# Design review: a nanobody against a DjlA N-terminal domain-containing protein

The target is the co-chaperone DjlA N-terminal domain-containing protein from Bacteroidota.

Target sequence: MSQINFKQAVYAAMVAVAGEDEEVTKQEQRRVDTVFDHFMKLGDKEKKGVMDIWKAKQKDEFTKFVVSELKAYPKPDQMEAYMRIAQYINYAKNEYNQSSNVKLENGVDKARIEITKYWDRANVIKEQLDFTAIEYNAFIQKK

Starting nanobody: QVQLVESGGGLVQPGRSLRLSCAASGYSLSRFDLAWYRQAPGKQRELVASITTKGKTEYADSVKGRFTISRDNGKNTVYLQMNSLKPEDTAVYYCNVQFLDYWGQGTQVTVSS

Structure prediction before any mutation:
């Protein structure tokens, strides 16, 4: 039985990708909200509801919760959720590239490290959803 | 930052084989799902084959049984073995770190008598 609505499940999926351990930084939270609000709308109370669940669960437990909530929806909805995750990661990549150009001389490619972490988390979710790469590609081409 | 370079294309007769390679720099491919796409003149880019980090593969129906995607994480490279080539396989072939904006420049495959 669903604890959250579909838009909240998509929001939760972005949080699962963005957050490390049991924390989401202010910058990560702002980025999640920026990307999410561009495509979908949730009120502050609904977003808080998701964040309360995030704070109450360990990372792996939250990821399992997100997968469980998404699998209650048909393939097109699961693919939309994954598309929003991919949009988040691409937005983060572009944001880091703009920042990282100033800091590359410090010897650490922070953008590469962070994007790898986000993609690893996204793959954990994607591998458990009910669509194929071919179905997803057809889905995003229709837009 | 991330660069993908495809190679191995060319002009071949129908029924022949080609092996495409895509080498990456800037990122380790071992942690990413990878794909080959193709685009014929005047058509949209279409997914040909994909391979997950765990080695699970998927193929478009038009190439199933003839094409094989593989990866060599030690060489940071993904391959597409294309057997029994047909004129309709003529296209520019691209590799992609799926589903990011990391695309190679493409390699032309032309299948013609």
């Amino acid at each position: 039985m669903s604890q959250i609505n579909f838009k909240q499940a998509v929001y939760a999926a972005m949080v699962a990708v963005a957050g490390e351990d049991e924390e989401v930084t202010k910058q990560e939270q702002r980025r999640v909200d920026t990307v999410f609000d561009h495509f979908m709308k949730l009120g502050d109370k609904e977003k808080k509801g998701v964040m309360d669940i995030w704070k109450a669960k360990q990372k792996d437990e939250f990821t399992k919760f997100v997968v469980s909530e998404l699998k209650a929806y048909p393939k097109p909805d699961q693919m939309e959720a994954y598309m929003r995750i991919a949009q988040y990661i691409n937005y983060a990549k572009n944001e880091y590239n703009q920042s990282s150009n100033v800091k590359l001389e410090n010897g650490v490619d922070k953008a590469r490290i962070e994007i790898t972490k986000y993609w690893d988390r996204a793959n954990v979710i994607k591998e458990q959803l009910d669509f194929t790469a071919i179905e997803y590609n057809a889905f995003i081409q229709k837009k | 930052q991330v660069q993908l370079v495809e190679s191995g294309g060319g002009l071949v007769q129908p029924g022949r084989s080609l092996r495409l390679s895509c080498a990456a720099s800037g990122y380790s491919l071992s942690r990413f799902d990878l794909a080959w796409y193709r685009q014929a003149p005047g058509k949209q880019r279409e997914l040909v084959a994909s391979i997950t980090t765990k080695g699970k593969t998927e193929y478009a129906d038009s190439v199933k049984g003839r094409f094989t995607i593989s990866r060599d994480n030690g060489k940071n490279t993904v391959y597409l073995q294309m057997n029994s080539l047909k004129p309709e396989d003529t296209a520019v072939y691209y590799c992609n770190v799926q589903f990011l904006d990391y695309w190679g420049q493409g390699t032309q495959v032309t299948v013609s008598s």

All structures and binding effects described here are computational predictions, with no experimental measurement behind them.

## Trial 1: F32I

With F32I in CDR1 (numbering is sequential along each chain), predicted binding is much weaker than for the starting design. The binder's Phe32 rests against Thr116 and Trp119 on a target helix, whereas the Ile32 variant cannot be placed reliably on the target. A smaller, branched side chain probably cannot replace the ring's broad face. The starting design remains the running best.

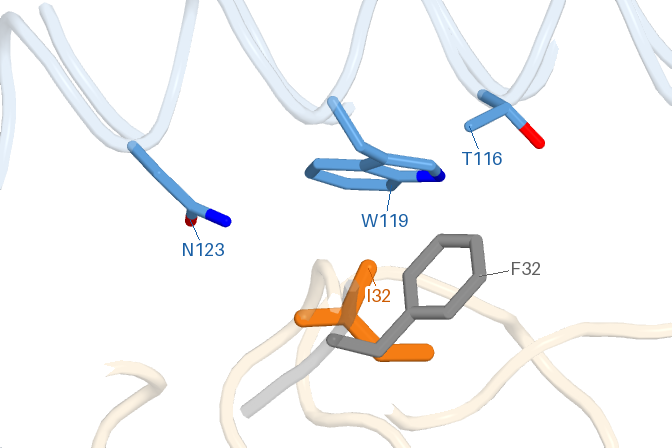
F32I is shown with the old side chain in gray, the new one in orange, and target residues Thr116, Trp119 and Asn123 in blue. In every panel, a dashed line is a polar contact in that particular model; some don't hold up in repeat predictions, and the text doesn't count them.

## Trial 2: R31T

The predicted effect of R31T, also in CDR1, is strongly negative, and it is dropped. The binder's Arg31 lies against the target's Thr116 and forms a salt bridge with its Asp120. Threonine leaves the binding mode uncertain. Lost reach, lost charge or branching near the loop's backbone could each be responsible.

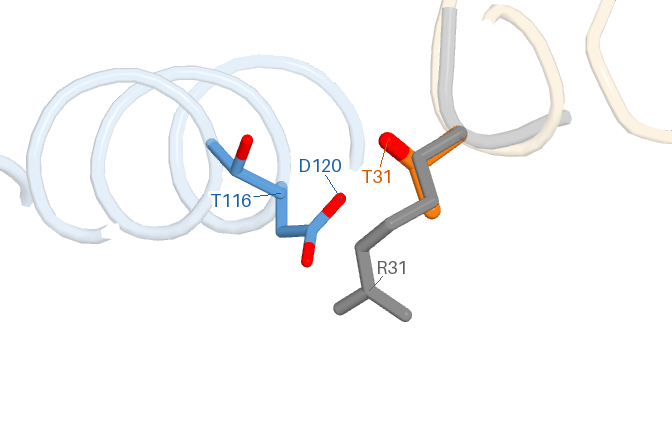
R31T is laid onto the earlier design's pose beside target residues Thr116 and Asp120.

## Trial 3: D33N

D33N in CDR1 leaves predicted binding about the same. The binder's Asp33 only grazes the target's Trp119, Asn123 and Lys126, while the similarly sized but neutral Asn33 makes a hydrogen bond to Asn123. The new bond brings no clear benefit here, so the running best is unchanged.

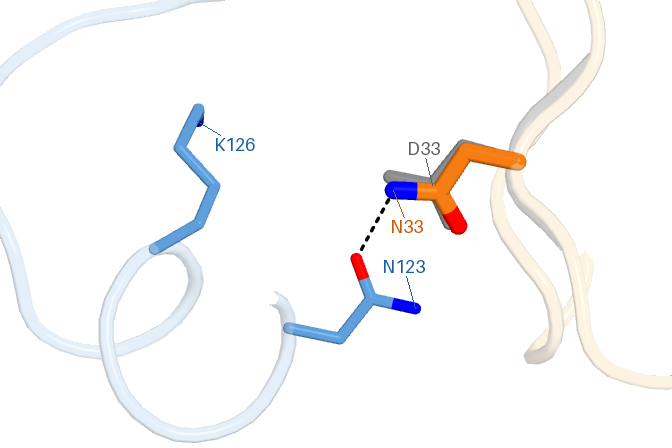
D33N appears with target residues Asn123 and Lys126.

## Trial 4: E58A+L100I

Predicted binding becomes much weaker with E58A+L100I. In CDR2, Glu58 sits against the target's Thr132 and Ala133 and hydrogen-bonds to the backbone of Ala133 and Ile134. In CDR3, Leu100 contacts the target's Trp119. The variant has no dependable bound structure. Alanine cannot make those side-chain hydrogen bonds, and isoleucine changes the hydrophobic shape, but their effects cannot be separated. Neither is kept.

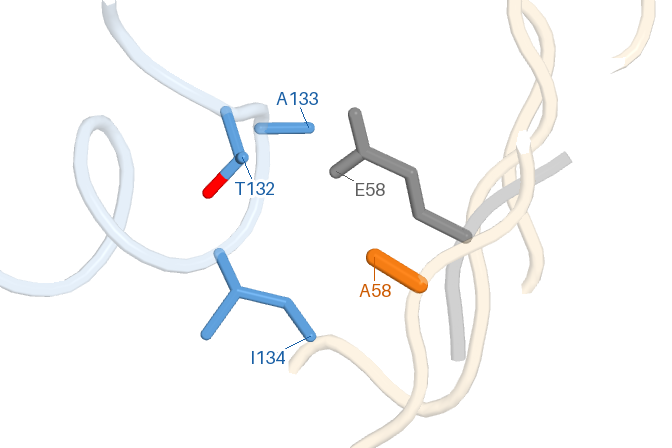
E58A is shown beside target residues Thr132, Ala133 and Ile134.

## Trial 5: K54I

K54I in CDR2 has a large negative predicted effect and is discarded. The binder's Lys54 forms a salt bridge with the target's Glu127, and with isoleucine no convincing complex emerges. The starting design may depend on that charge pair, or may tolerate a branched hydrophobic residue poorly in this loop.

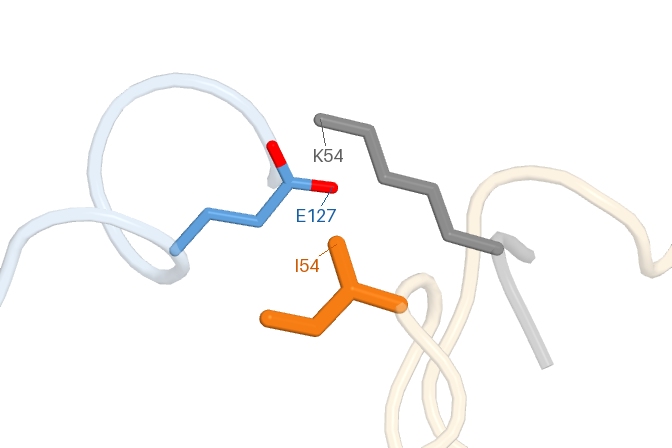
K54I is drawn with target residue Glu127.

## Trial 6: G26E

The predicted effect of G26E in CDR1 is neutral. Glu26 lies against the target's Arg112, which glycine hardly reaches, but forms no salt bridge. Elsewhere, the binder's Tyr27 gains contact with the target's Trp119, and the binder's Phe99 with the target's Lys126. These additions give no net advantage, and the mutation is not carried forward.

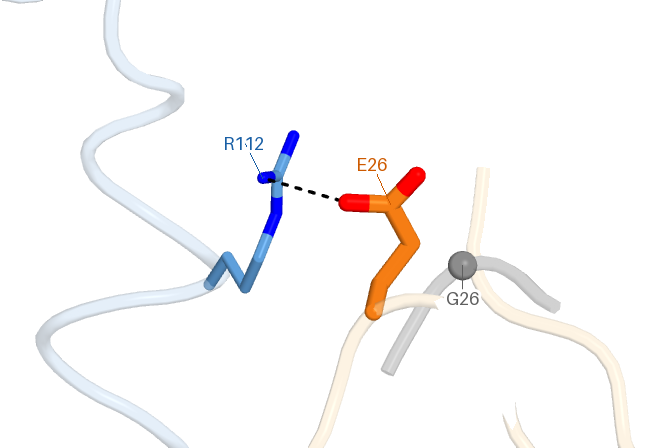
G26E is shown next to target residue Arg112.

## Trial 7: E58Y

E58Y makes predicted binding much weaker. The binder gives up the glutamate that fits against the target's Thr132 and bonds to the backbone of Ala133 and Ile134, and its placement becomes unreliable. Those target residues lie where a helix begins, a setting in which free backbone NH groups suit a carboxylate. Losing that match would plausibly explain this result and contribute to that of E58A+L100I. Glu58 stays.

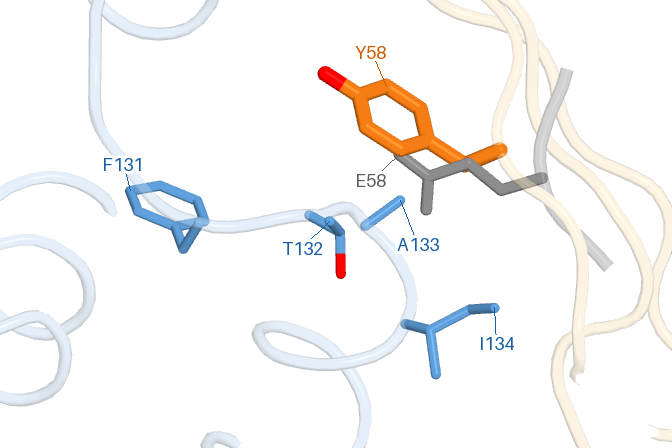
E58Y appears among target residues Phe131, Thr132, Ala133 and Ile134.

## Trial 8: Y102E

With Y102E in CDR3, predicted binding is stronger. The binder's Tyr102 leans on the target's Lys93, and Glu102 preserves that contact while adding a salt bridge to the same lysine. Charge complementarity is the likely source of the gain. This variant becomes the running best.

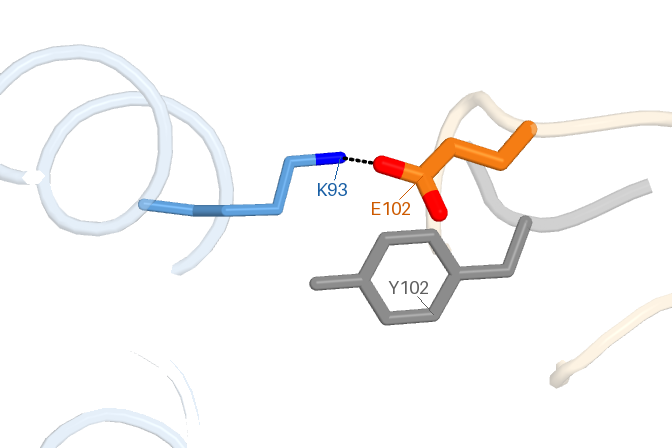
Y102E is shown beside target residue Lys93.

## Trial 9: F99L

F99L in CDR3 has a positive predicted effect. Phe99 contacts the target's Tyr82, Trp119 and Tyr136. Leu99 trades Tyr136 for Ala86, keeping the others and a backbone hydrogen bond with the target's Asn90. The binder's neighboring Gln98 also gains a backbone hydrogen bond with Trp119, suggesting that the smaller side chain lets the loop settle against the helices. F99L joins Y102E in the running best.

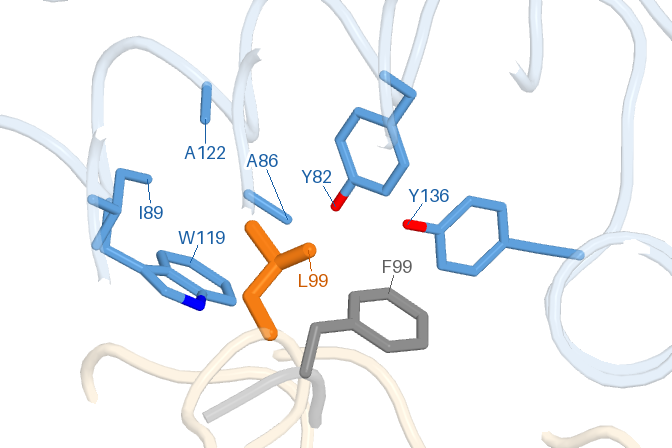
F99L is drawn with target residues including Tyr82, Ala86, Trp119 and Tyr136.

## Trial 10: L99Y

Predicted binding is weaker after L99Y. Tyr99 retains the contacts with the target's Tyr82, Trp119 and Asn90, but reaches Lys126 and Tyr136 in place of Ala86. The binder's Gln98 loses its backbone hydrogen bond with Trp119. Both aromatic residues tried at position 99 thus lack the Ala86 contact and the Gln98 bond, which suggests that leucine's shape fits better. Leu99 is retained.

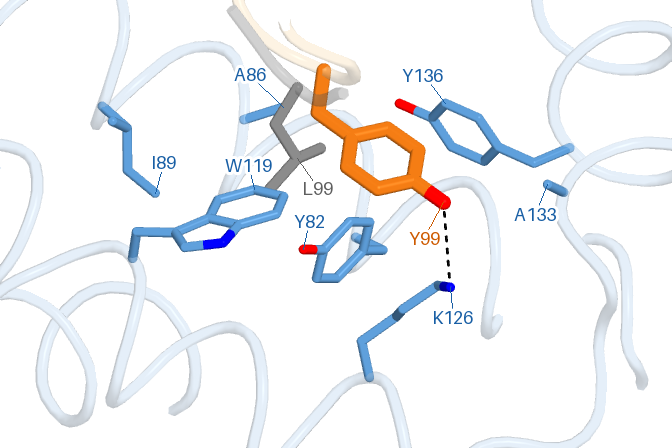
L99Y appears with target residues including Tyr82, Ala86, Trp119, Lys126 and Tyr136.

## Trial 11: G26W+D33V

Together, G26W+D33V have a negative predicted effect. Trp26 finds no stable partner, where glycine grazes the target's Arg112. Asp33, which in the running best lies against the target's Trp119, becomes a valine that only brushes Asn123 and Glu127. The binder's Leu100 gains contact with Trp119, but its Gln98 loses the backbone bond there. Neither new hydrophobic side chain appears well accommodated, though either could cause the decline, and both are dropped.

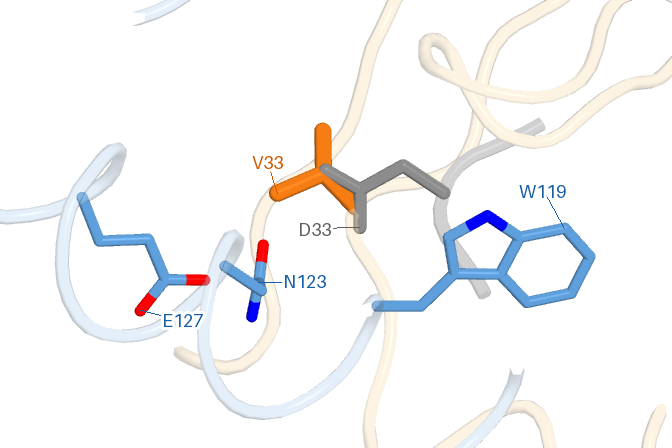
D33V is shown with target residues Trp119, Asn123 and Glu127.

## Trial 12: R31Y+D33L

R31Y+D33L gives much weaker predicted binding. Position 31 exchanges its contacts with the target's Thr116 and Asp120 for a backbone hydrogen bond with Asn123. Leu33 loses aspartate's contact with the target's Trp119 and merely skims Asn123, Lys126 and Ala133.

Elsewhere on the binder, Thr53 gains hydrogen bonds with the target's Glu127 and Leu100 meets Trp119, while the Gln98 backbone bond disappears again. The bulky pair may shift the loops into a poorer fit. Neither mutation is kept.

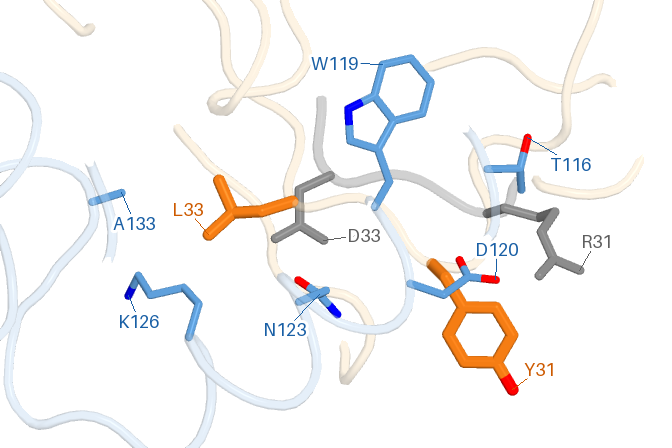
R31Y+D33L is drawn with target residues Thr116, Trp119, Asp120, Asn123, Lys126 and Ala133.

## Trial 13: R31K+D33N

R31K+D33N gives stronger predicted binding. Lys31 lacks arginine's salt bridge with the target's Asp120 and only lightly contacts Thr116 and Trp119, so that bridge is dispensable here. Asn33 stays against the target's Trp119 and adds a hydrogen bond to Asn123.

D33N alone is neutral in the starting design, but CDR3 has since changed. The gain could therefore come from lysine, from asparagine in its new setting, or from both. The pair enters the running best.

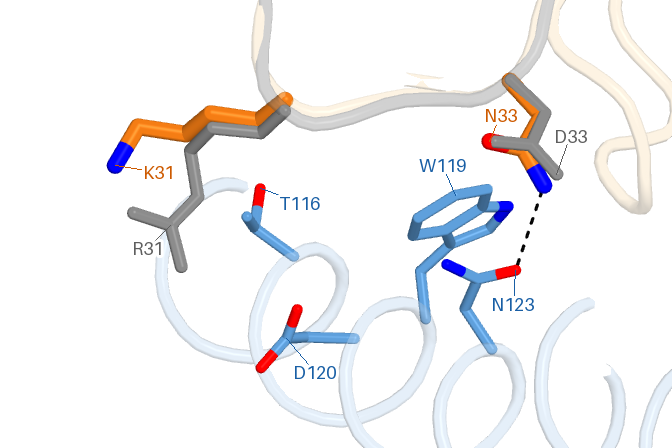
R31K+D33N appears beside target residues Thr116, Trp119, Asp120 and Asn123.

## Trial 14: G26R+T53I

The predicted effect of G26R+T53I is positive. Neither Gly26 nor Thr53 holds a lasting target contact in the running best. Arg26 now forms a salt bridge with Asp109 in a target loop and lies along the target's Arg112, while Ile53 brings a hydrophobic CDR2 side chain onto the target's Trp119. Both put an idle position to use, although their shares of the gain are unknown. Both are carried forward.

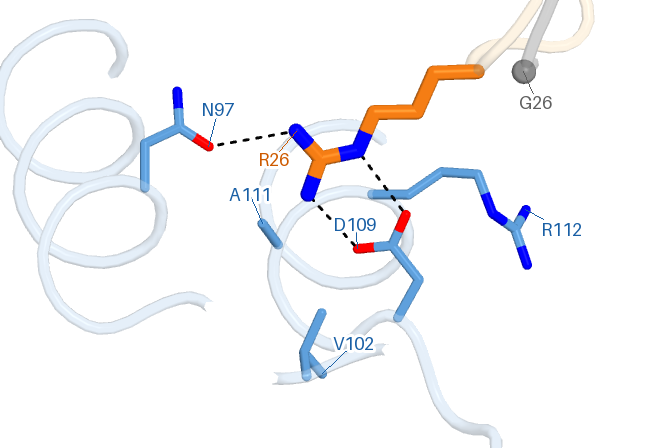
G26R is shown with target residues including Asp109 and Arg112.

## Trial 15: K31R+L100R

Predicted binding is far weaker with K31R+L100R, which is discarded. In the running best, Lys31 grazes the target's Thr116 and Trp119, and Leu100 rests on Trp119. The variant yields no trustworthy bound arrangement. Since Arg31 is tolerated in earlier designs, putting a long, charged side chain in place of Leu100 is the likelier problem, but this trial does not isolate it.

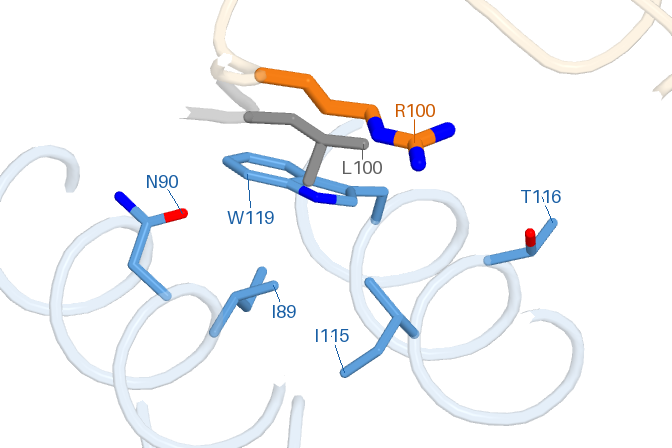
L100R is drawn among target residues Ile89, Asn90, Ile115, Thr116 and Trp119.

## Trial 16: I53V+D101N

I53V+D101N has a negative predicted effect. The shorter Val53 leaves the target's Trp119 and only brushes Asn123. In CDR3, Asp101 sits against the target's Asn90 and makes backbone hydrogen bonds with Asn90 and Lys93, whereas Asn101 keeps only the Asn90 bond.

The binder's Arg26 also loses the target's Asp109 and Arg112, and its Phe32 loses Thr116, although Lys54 regains the salt bridge with the target's Glu127. These conservative mutations seem jointly to shift the wider interface, and the running best stands.

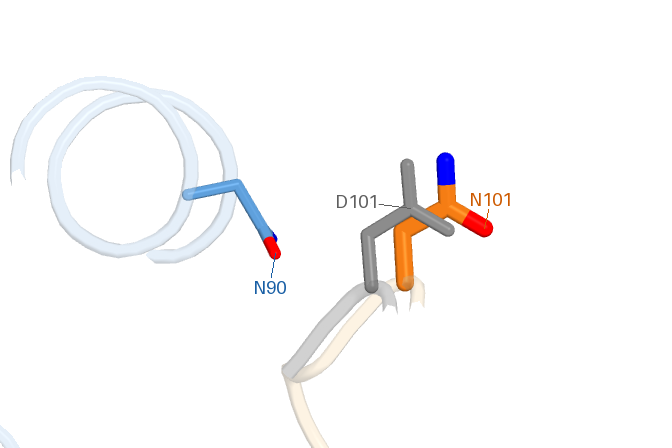
D101N is shown next to target residue Asn90.

## Trial 17: Y59M+L99M

With Y59M+L99M, predicted binding is much weaker. Tyr59 in CDR2 has only slight contact with the target's Ile134, while Leu99 nestles among the target's Tyr82, Ala86 and Trp119. The variant's placement is too uncertain for new contacts to explain the result. Flexible methionine may fill the leucine site poorly, or Tyr59 may support the nanobody's own structure. Neither mutation is adopted.

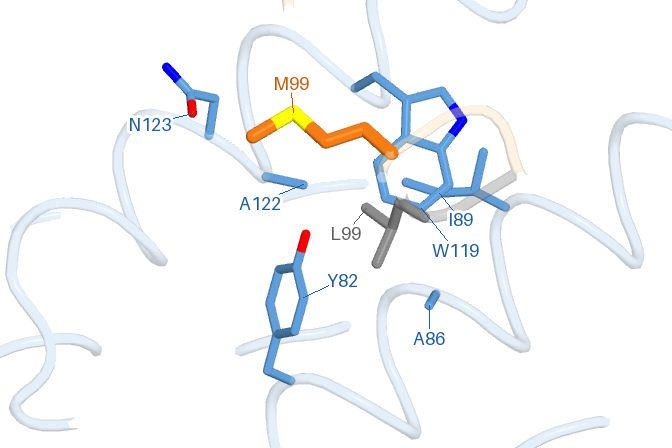
L99M appears with target residues including Tyr82, Ala86, Ile89 and Trp119.

## Trial 18: F32I

Made on the current running best, F32I has a strongly negative predicted effect. Ile32 still contacts the target's Trp119 but loses Thr116. The binder's Asn33 and Ile53 both come away from Trp119, and its Arg26 from the target's Arg112. A new salt bridge between the binder's Asp101 and the target's Lys93 does not compensate. Together with the first trial, this suggests that Phe32 helps position the surrounding loops, and it is retained.

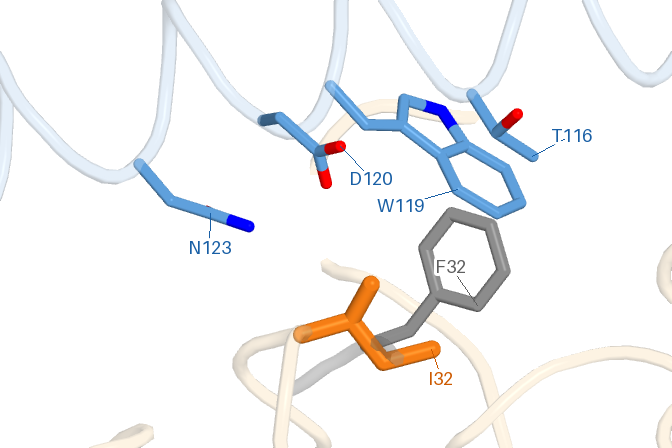
F32I is shown with target residues Thr116, Trp119, Asp120 and Asn123.

## The resulting design: G26R+R31K+D33N+T53I+F99L+Y102E

The best design overall comes from trial 14. Its predicted binding is much stronger than that of the starting nanobody, and its interface is modelled with confidence.

Final nanobody: QVQLVESGGGLVQPGRSLRLSCAASRYSLSKFNLAWYRQAPGKQRELVASITIKGKTEYADSVKGRFTISRDNGKNTVYLQMNSLKPEDTAVYYCNVQLLDEWGQGTQVTVSS

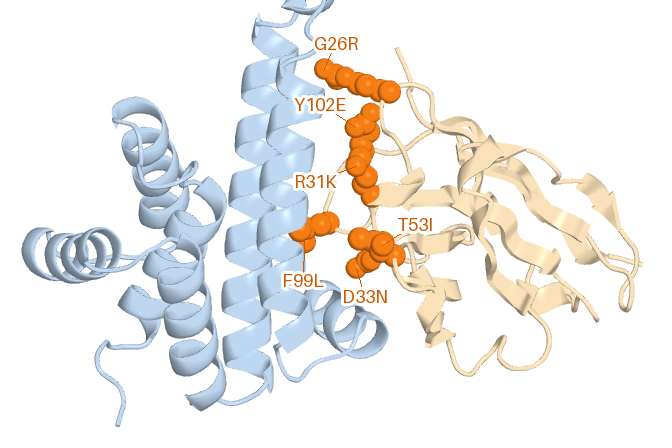
The whole final complex is shown with the target in pale blue, the binder in pale orange, and side chains that differ from the start as orange spheres.

## What this target wants from a binder

The predictions favor a binder that surrounds the target's Trp119 with closely fitting side chains: aromatic Phe32, hydrophobic Ile53, Leu99 and Leu100, and a small polar Asn33 that also bonds to the target's Asn123. Backbone hydrogen bonds link the binder's Gln98, Leu99 and Asp101 to the target's Trp119, Asn90 and Lys93.

Around this center, they favor Glu58 at the helix start formed by the target's Ala133 and Ile134, with framework Leu47 alongside and Arg45 bonding to the target's Gln141. Arg26, near the target's Asp109, and Lys31 are each supported only as part of a pair of mutations. Glu102 is favored over tyrosine and Lys54 over isoleucine, although their salt bridges are not among the final model's main contacts.

The predictions argue against isoleucine at binder position 32, threonine at 31, aromatic rings at 99 and removal of the carboxylate at 58. Paired mutations also cast doubt on hydrophobic residues at 33, methionine at 99, arginine at 100, and shortening Ile53 while neutralizing Asp101. Shape and well-placed charge appear to matter more than added bulk or extra contacts.